# Changes to a minibinder against the enamine deaminase RidA

The target was the enamine deaminase RidA from Burkholderiaceae, a member of the YjgF/YER057c/UK114 family.

Target sequence: MSTRYVNPPGLKTQSYYTHGIVKDGSPVFLTGQVAWDAQGELVGRHDIAAQMAQIWNNIGIAVRELGASLDDIVKIVTYSTSREWLPAIHAERSKHFSAGRFPASTFVLVAGLVDPDMLVEIDVTVMVPSRALST

Starting minibinder: MSRARRSMEALADSAISNIRYQLENYDDEETFRAALEFGENTLEDLEEFKEYFYEYLDFDEDDEDEIEYVIESYREGLEEARARWKRRRRRR

Co-folded model of the target and the binder:
Amino acid sequence: MSTRYVNPPGLKTQSYYTHGIVKDGSPVFLTGQVAWDAQGELVGRHDIAAQMAQIWNNIGIAVRELGASLDDIVKIVTYSTSREWLPAIHAERSKHFSAGRFPASTFVLVAGLVDPDMLVEIDVTVMVPSRALST
Amino acid sequence: MSRARRSMEALADSAISNIRYQLENYDDEETFRAALEFGENTLEDLEEFKEYFYEYLDFDEDDEDEIEYVIESYREGLEEARARWKRRRRRR
């Protein structure tokens, strides 16, 4: 139930992630989320904002199916093909989390993703409440 | 480099919209302070992304001007939000 957001003094202040999160529940690891729609078509070719919106929609679907909410996400790892996408990646993330309640985050540049027009993929860890798991 | 500029604009626009929403929909000092702090931290992030772009991307003078314009527009929006907060405090 209670989540502890840990941002030690002495580490860099940041707006769009938390340094550490303590949260009860069972850890669930989603497969990497990309900008495919339900038919497997890439949404937003050459369009980082469209790809990010589709990815977070897909994450929302997966999390709700687990009986959890986006606030139960504790860690994300973002793989992207260019540094130029960083501000847009943060812009979309900020639509889904309140200040001070962002997940822990890693960003890594990669040479490419499974489809060469994919600009981003997000790996998500969710802490699912015990009550949601009983069904 | 127009992709980098649009990416920066996306963050700037998102942050300003969030701050304006908080200031329009809440009336307490703590919400205003948090919204402005978020805005200041976002300015710091925009400056850091600019530094990363200048270091790692091949920007020309036009690209640099575009990025600086985005940051200055954001700074003006943040100052406008701060002025709105001061006016509300004055009116009580």

All structures and outcomes here are computed predictions, and none has been tested experimentally.

## S14E/T42M/Y56R

In the starting binder, Ser14 lay against target Ala91 and hydrogen-bonded to target Ser94. Binder Thr42 hydrogen-bonded to target Tyr16, and binder Tyr56 rested on target Arg83. Replacing them together was predicted to diminish binding. The variant had no reliable placement on the target, so the responsible change could not be identified. The starting design remained the parent sequence.

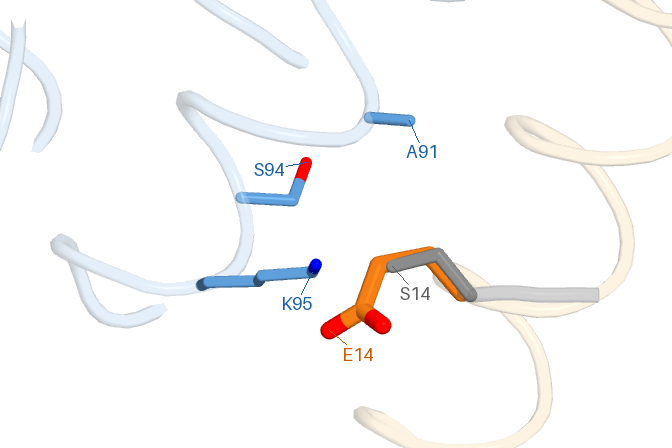
S14E is shown with the old side chain in gray, the new one in orange, and target Ala91, Ser94 and Lys95 in blue. Here and below, any dashes link polar atoms that lie close in one sampled model; a bond that most other predictions lack is treated as absent in the text.

## N41G

Asn41, in the binder's second helix, only grazed target Thr13 and Ser15. Glycine here was predicted to boost binding greatly. Gly41 still brushed target Ser15, while the binder's loop residue Leu57 gained contact with target Glu84. Removing a poorly accommodated side chain may have let the helix settle closer, though the contacts alone did not explain so large a gain. This variant became the parent sequence.

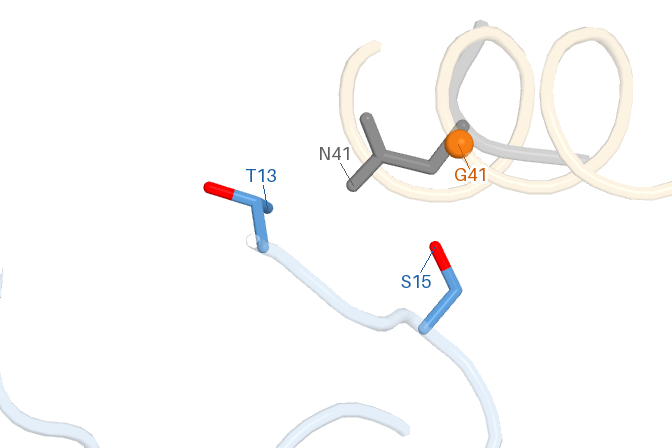
N41G is shown beside target Thr13 and Ser15.

## T42F/F53H/Y56R

Binder Thr42 both packed against and hydrogen-bonded to target Tyr16. Binder Phe53 covered target Arg83, Glu84 and Pro87, and binder Tyr56 also met that arginine. The predicted result was sharply diminished binding, with no dependable pose. Phenylalanine could not keep threonine's hydrogen bond, histidine offered less nonpolar surface, and the new arginine may have faced a like charge. None of these effects was isolated, and the changes were dropped.

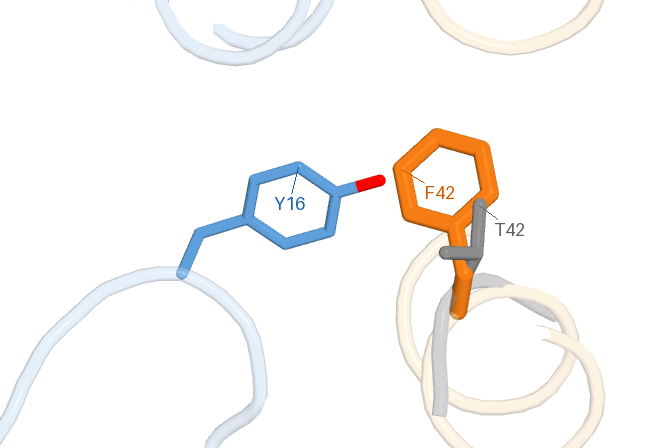
T42F is shown near target Tyr16, with the variant overlaid on the parent's pose.

## S14A/D45N/G77A

Binder Ser14 hydrogen-bonded to target Ser94, binder Asp45 lay against target Tyr16, and Gly77 in the binder's third helix had no lasting target contact. This combination was predicted to boost binding and became the parent sequence.

Ala14 packed against target Ala91. Asn45 kept the contact with target Tyr16 and added a hydrogen bond to target His90, while binder Glu48 gained one to target Gln14. Ala77 stayed clear of the target. A neutral amide may suit the site better than a carboxylate, and alanine favors helices more than serine or glycine does, but the credit could not be divided.

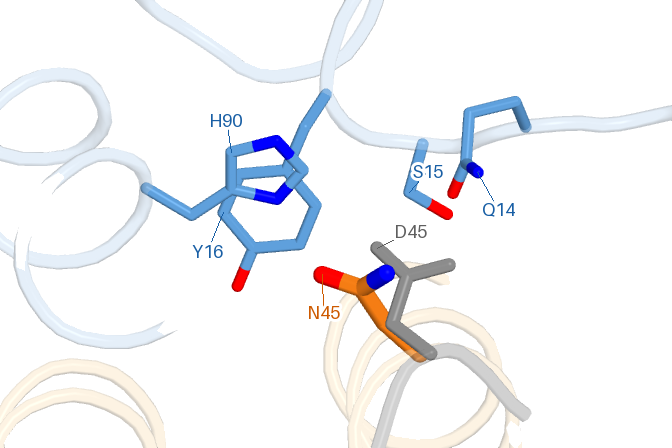
D45N is shown among target Gln14, Ser15, Tyr16 and His90.

## E51A

Glu51, in the binder's second helix, made no persistent contact with the target. Predicted binding was essentially unchanged with alanine. Ala51 made no contact either, suggesting that this charge mattered little to the interface. The parent sequence was kept.

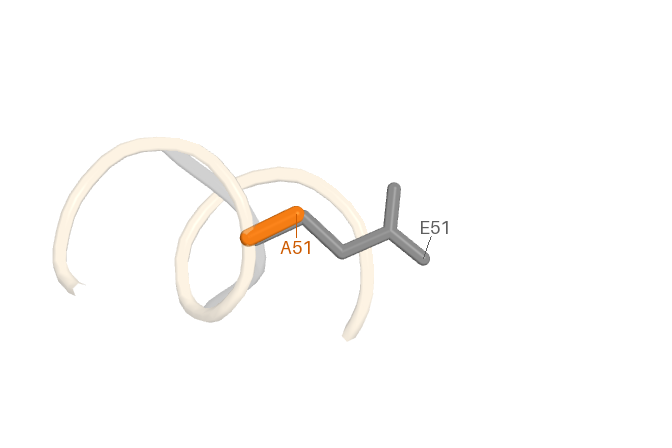
E51A is shown, with no target residue near enough to draw.

## R91A

Binder Arg91 sat in the C-terminal tail without a steady target partner. Shortening it was predicted neither to boost nor to diminish binding. The alanine also stayed off the interface, which probably explained the result, and it was not adopted.

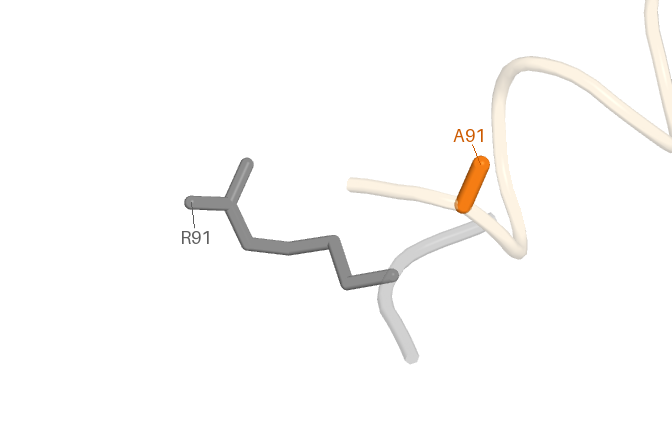
R91A is shown, with no target residue within drawing range.

## S7G/N45D/F49Y

Binder Ser7 hydrogen-bonded to the backbone of target Glu84 and Ala88 and touched target Pro87. Binder Asn45 engaged target Tyr16 and His90, and binder Phe49 packed against target Leu86, Pro87 and His90. Together, the changes were predicted to diminish binding severely.

Gly7 only skimmed the target, Asp45 hydrogen-bonded to target Ser15 instead, and Tyr49 hydrogen-bonded to target His90. Binder Asn18 gained hydrogen bonds to the backbone of target Ser94 and Phe97, and binder Tyr52 gained one to target Arg83. However, binder Glu48 lost target Gln14, and binder Tyr56 and Leu57 lost their packing. The binder appeared to have shifted to a poorer fit, and the variant was discarded.

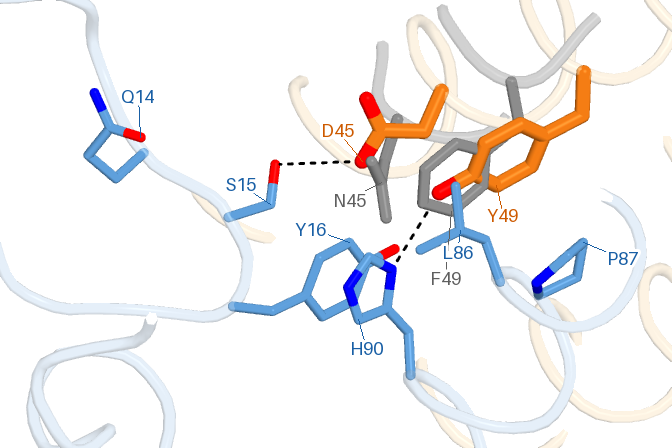
F49Y and N45D are shown with target Gln14, Ser15, Tyr16, Leu86, Pro87 and His90.

## Y21N

Tyr21, in the binder's first helix, had no stable target contact. Asparagine left predicted binding about where it was. It also found no partner, so the aromatic ring seemed dispensable for the interface. The parent sequence stood.

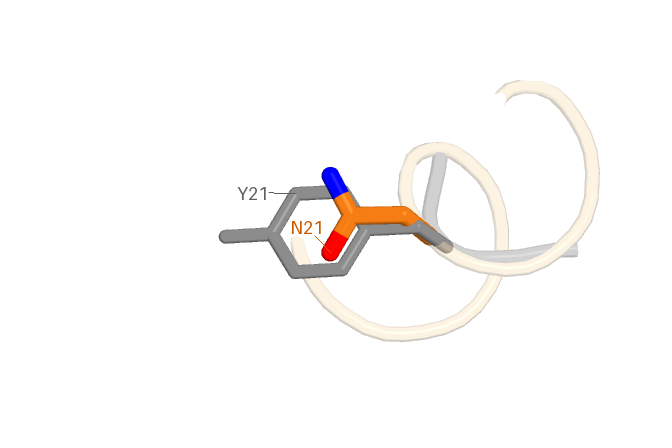
Y21N is shown, with no target residue close enough to include.

## L36I/F49Y/L57F

Binder Leu36 was off the interface, binder Phe49 lay on target Leu86, Pro87 and His90, and binder Leu57 touched target Glu84. The prediction for this variant was diminished binding, and it was set aside.

Ile36 remained uninvolved, and Phe57 kept the contact with target Glu84. Tyr49 again hydrogen-bonded to target His90, and binder Asn18 again reached the target backbone. Meanwhile, binder Ser7 lost its backbone hydrogen bonds and binder Arg3 left target Trp85. The added hydroxyl may have displaced the binder, since both Tyr49 variants rearranged similarly, but each carried other changes.

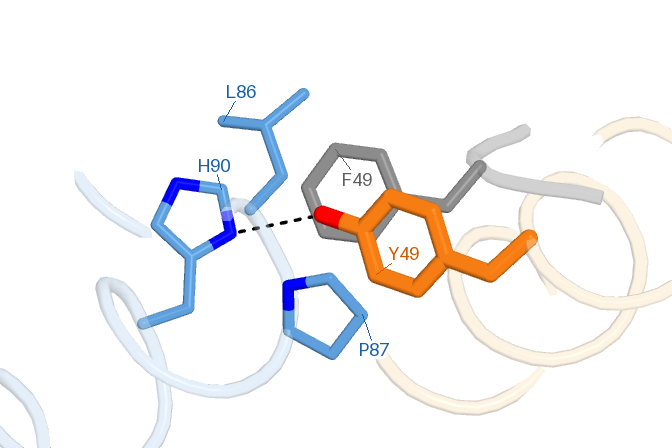
F49Y is shown against target Leu86, Pro87 and His90.

## M8A

Met8, in the binder's first helix, packed against target Pro87. Alanine alone was predicted to diminish binding substantially. Ala8 no longer reached the target, binder Ser7 lost its backbone hydrogen bonds, and binder Arg3 lost target Trp85. The hydrogen bonds from binder Asn18 reappeared, and binder Glu44 formed a salt bridge with target Lys12, without making up the loss. Methionine's long nonpolar side chain probably held this end of the helix in place, and it was retained.

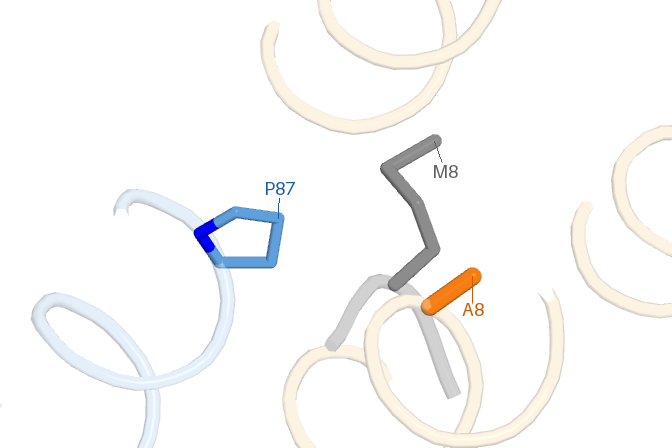
M8A is shown next to target Pro87.

## A10E/L11I/F53Y

Binder Ala10 lightly touched target Ala91, while binder Leu11 nestled among target Tyr16, Pro87, His90 and Ala91. Binder Phe53 lay on target Glu84 and Pro87. Binding was predicted to be greatly diminished, and no trustworthy pose emerged. An added charge, a differently branched side chain or an extra hydroxyl could each have disturbed this closely packed patch. The parent sequence was kept.

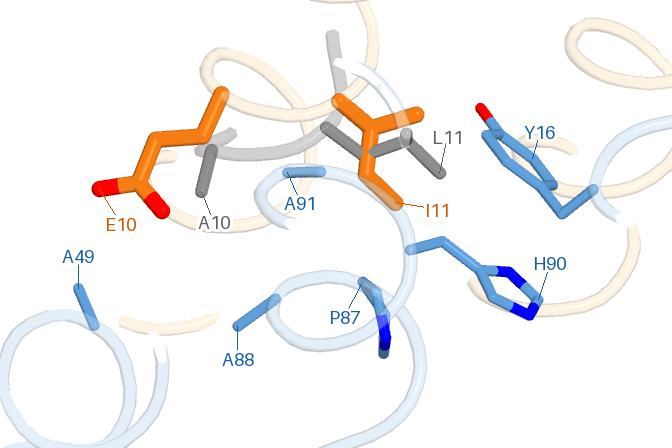
L11I and A10E are shown with target Tyr16, Pro87, Ala88, His90 and Ala91.

## L11I/N45D/L57V

Binder Leu11 and Asn45 both contacted target Tyr16 and His90, with the leucine also covering target Pro87 and Ala91. Binder Leu57 touched target Glu84. These changes were predicted to diminish binding heavily and were rejected. The placement was too uncertain to read contacts from. Aspartate at 45 had been compatible with a defined pose in earlier designs, so it seemed unlikely to be the sole cause.

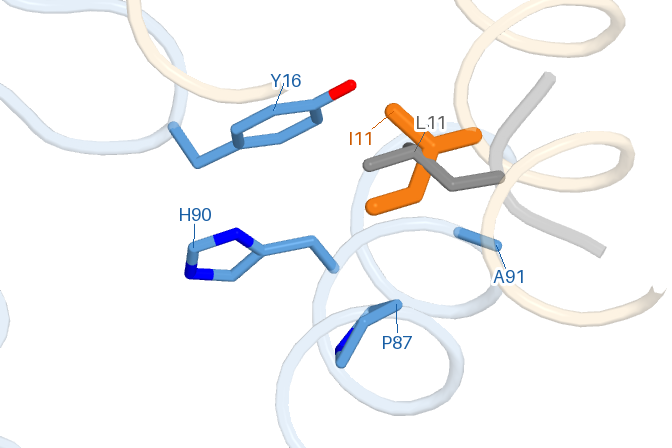
L11I is shown among target Tyr16, Pro87, His90 and Ala91.

## A4L

Ala4, near the binder's N-terminus, made only glancing contact with target Glu84. Leucine had no appreciable effect on predicted binding. Leu4 packed against that glutamate and binder Tyr52 met target Leu86, but binder Glu48 lost its hydrogen bond to target Gln14. The gains and the loss may have cancelled, and the change was not carried forward.

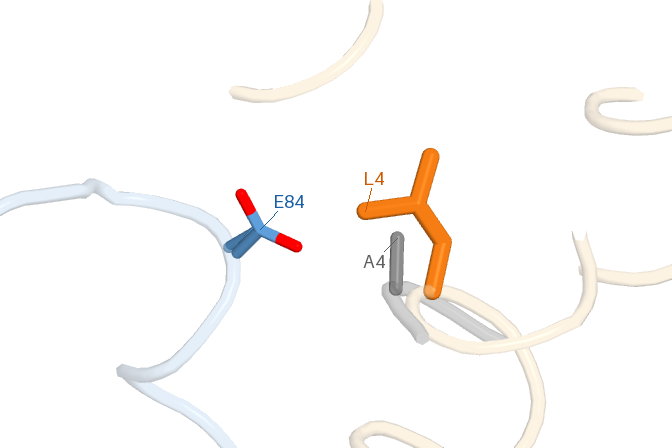
A4L is shown beside target Glu84.

## R3Q/A4G/N45Q

Binder Arg3 rested on target Trp85, binder Ala4 brushed target Glu84, and binder Asn45 engaged target Tyr16 and His90. The variant was predicted to diminish binding. All the new residues kept their predecessors' contacts, although binder Glu48 lost its hydrogen bond to target Gln14. That loss had also occurred harmlessly with A4L, so the contacts did not settle the cause. Glycine may have loosened the helix, or glutamine may have suited the tryptophan ring less well than arginine. The parent sequence remained.

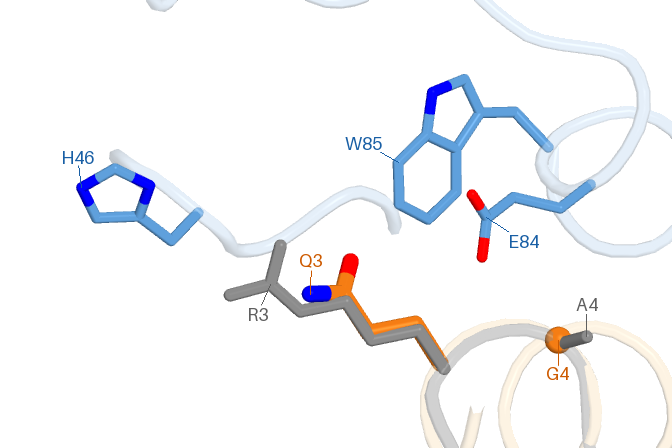
R3Q and A4G are shown near target His46, Glu84 and Trp85.

## F38Y/F53M/L57I

Binder Phe38 packed among the target's loop residues Ser15, Tyr16, Ala99 and Phe102. Binder Phe53 and Leu57 both touched target Glu84, and the phenylalanine also covered target Pro87. Although chemically conservative, the changes were predicted to diminish binding markedly, leaving no credible pose. A hydroxyl at 38 may have fitted poorly, or 53 may have needed its flat ring. The effects could not be separated, and none of the changes was kept.

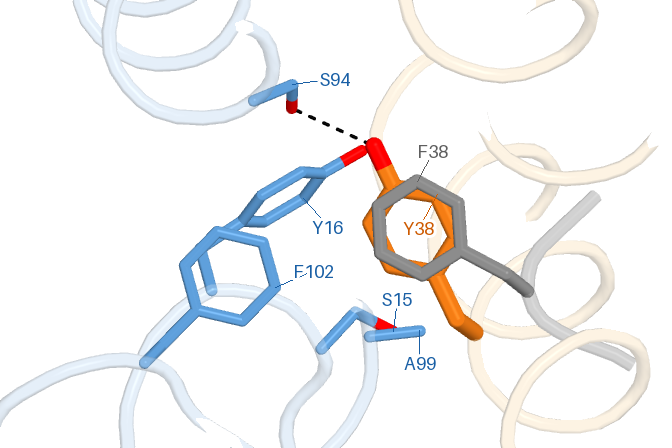
F38Y is shown with target Ser15, Tyr16, Ser94, Ala99 and Phe102.

## A14L

Binder Ala14 sat against target Ala91. With leucine in its place, predicted binding stayed much the same. Leu14 kept that contact and extended to target Lys95, suggesting a site with spare room but little reward for filling it. Alanine stayed in the parent sequence.

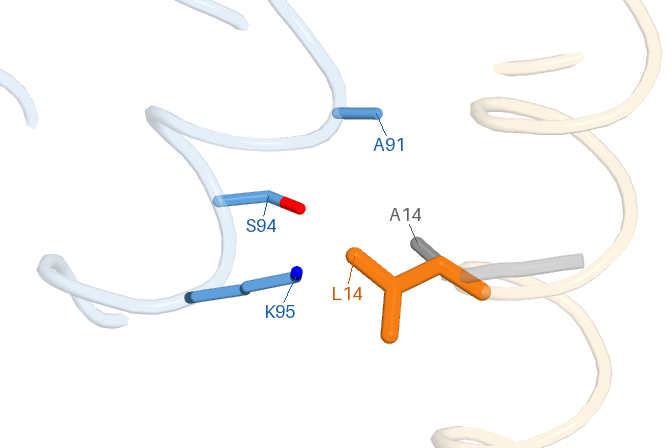
A14L is shown near target Ala91, Ser94 and Lys95.

## F49Q

Phe49, in the binder's second helix, lay across target Leu86, Pro87 and His90. Glutamine was predicted to diminish binding strongly. Gln49 still touched the target's leucine and proline but lost the histidine. A flexible polar amide was probably a poor substitute for an aromatic face on this largely nonpolar patch, and phenylalanine was retained.

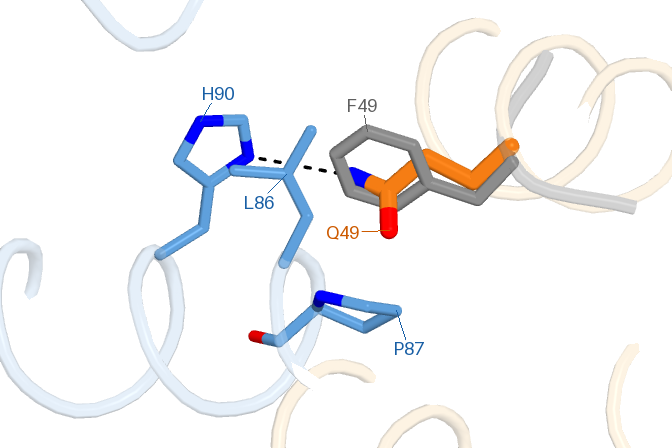
F49Q is shown against target Leu86, Pro87 and His90.

## L11I

Binder Leu11 filled the space between target Tyr16, Pro87, His90 and Ala91. On its own, isoleucine was predicted to diminish binding drastically, and no reliable pose remained. The residues have the same size and similar hydrophobicity, so shape was the likely cause: isoleucine branches closer to the backbone and may not reach the same space. This change could have sufficed to spoil both earlier variants that contained it. It was not kept.

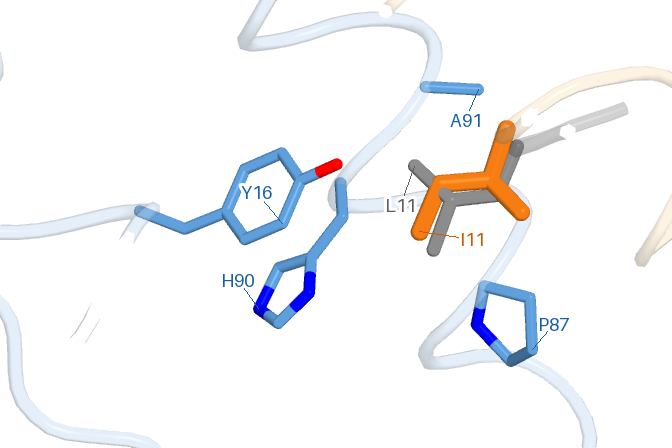
L11I is shown with target Tyr16, Pro87, His90 and Ala91.

## The final design and what the target favors

The best design carried S14A/N41G/D45N/G77A. These changes were predicted to boost binding greatly over the start, and the interface was modelled with confidence.

Final sequence: MSRARRSMEALADAAISNIRYQLENYDDEETFRAALEFGEGTLENLEEFKEYFYEYLDFDEDDEDEIEYVIESYREALEEARARWKRRRRRR

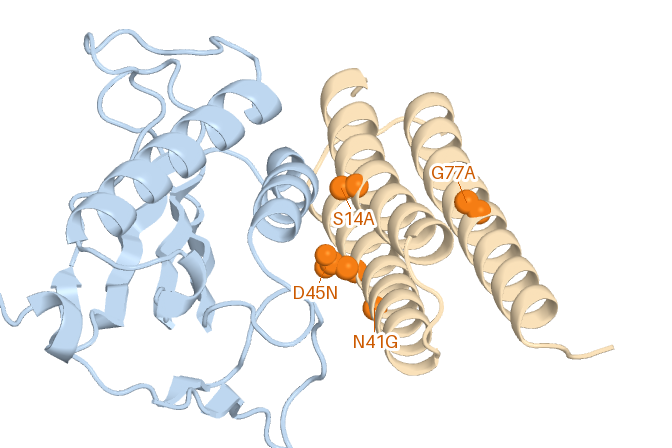
The final complex is shown with the target in pale blue, the binder in pale orange, and side chains that differ from the start as orange spheres.

The predictions favored close nonpolar packing around target Pro87 and His90, with target Tyr16 alongside. Single changes gave the clearest evidence: the binder did best with a long nonpolar residue such as methionine at 8, leucine at 11 and phenylalanine at 49. Glycine was much preferred to asparagine at 41, opposite target Ser15.

Other preferences rested on combined changes and were less certain. They included binder Phe38 against the target loops, Phe53 over target Pro87, and Arg3, Tyr56 and Leu57 around target Arg83 to Trp85. The favored polar contacts ran from binder Ser7 to the target backbone, Thr42 to target Tyr16, and Asn45 to target His90. Binder Glu48 also held a salt bridge with target Lys12, though it was never varied. Alanine and leucine served about equally at binder positions 4 and 14, and the changes at 21, 51 and 91 made little difference.

The predictions argued against trimming the nonpolar core, making it polar, or putting isoleucine at 11. They also gave no support to trading existing packing for new hydrogen bonds, since several variants gained such bonds while their predicted binding fell.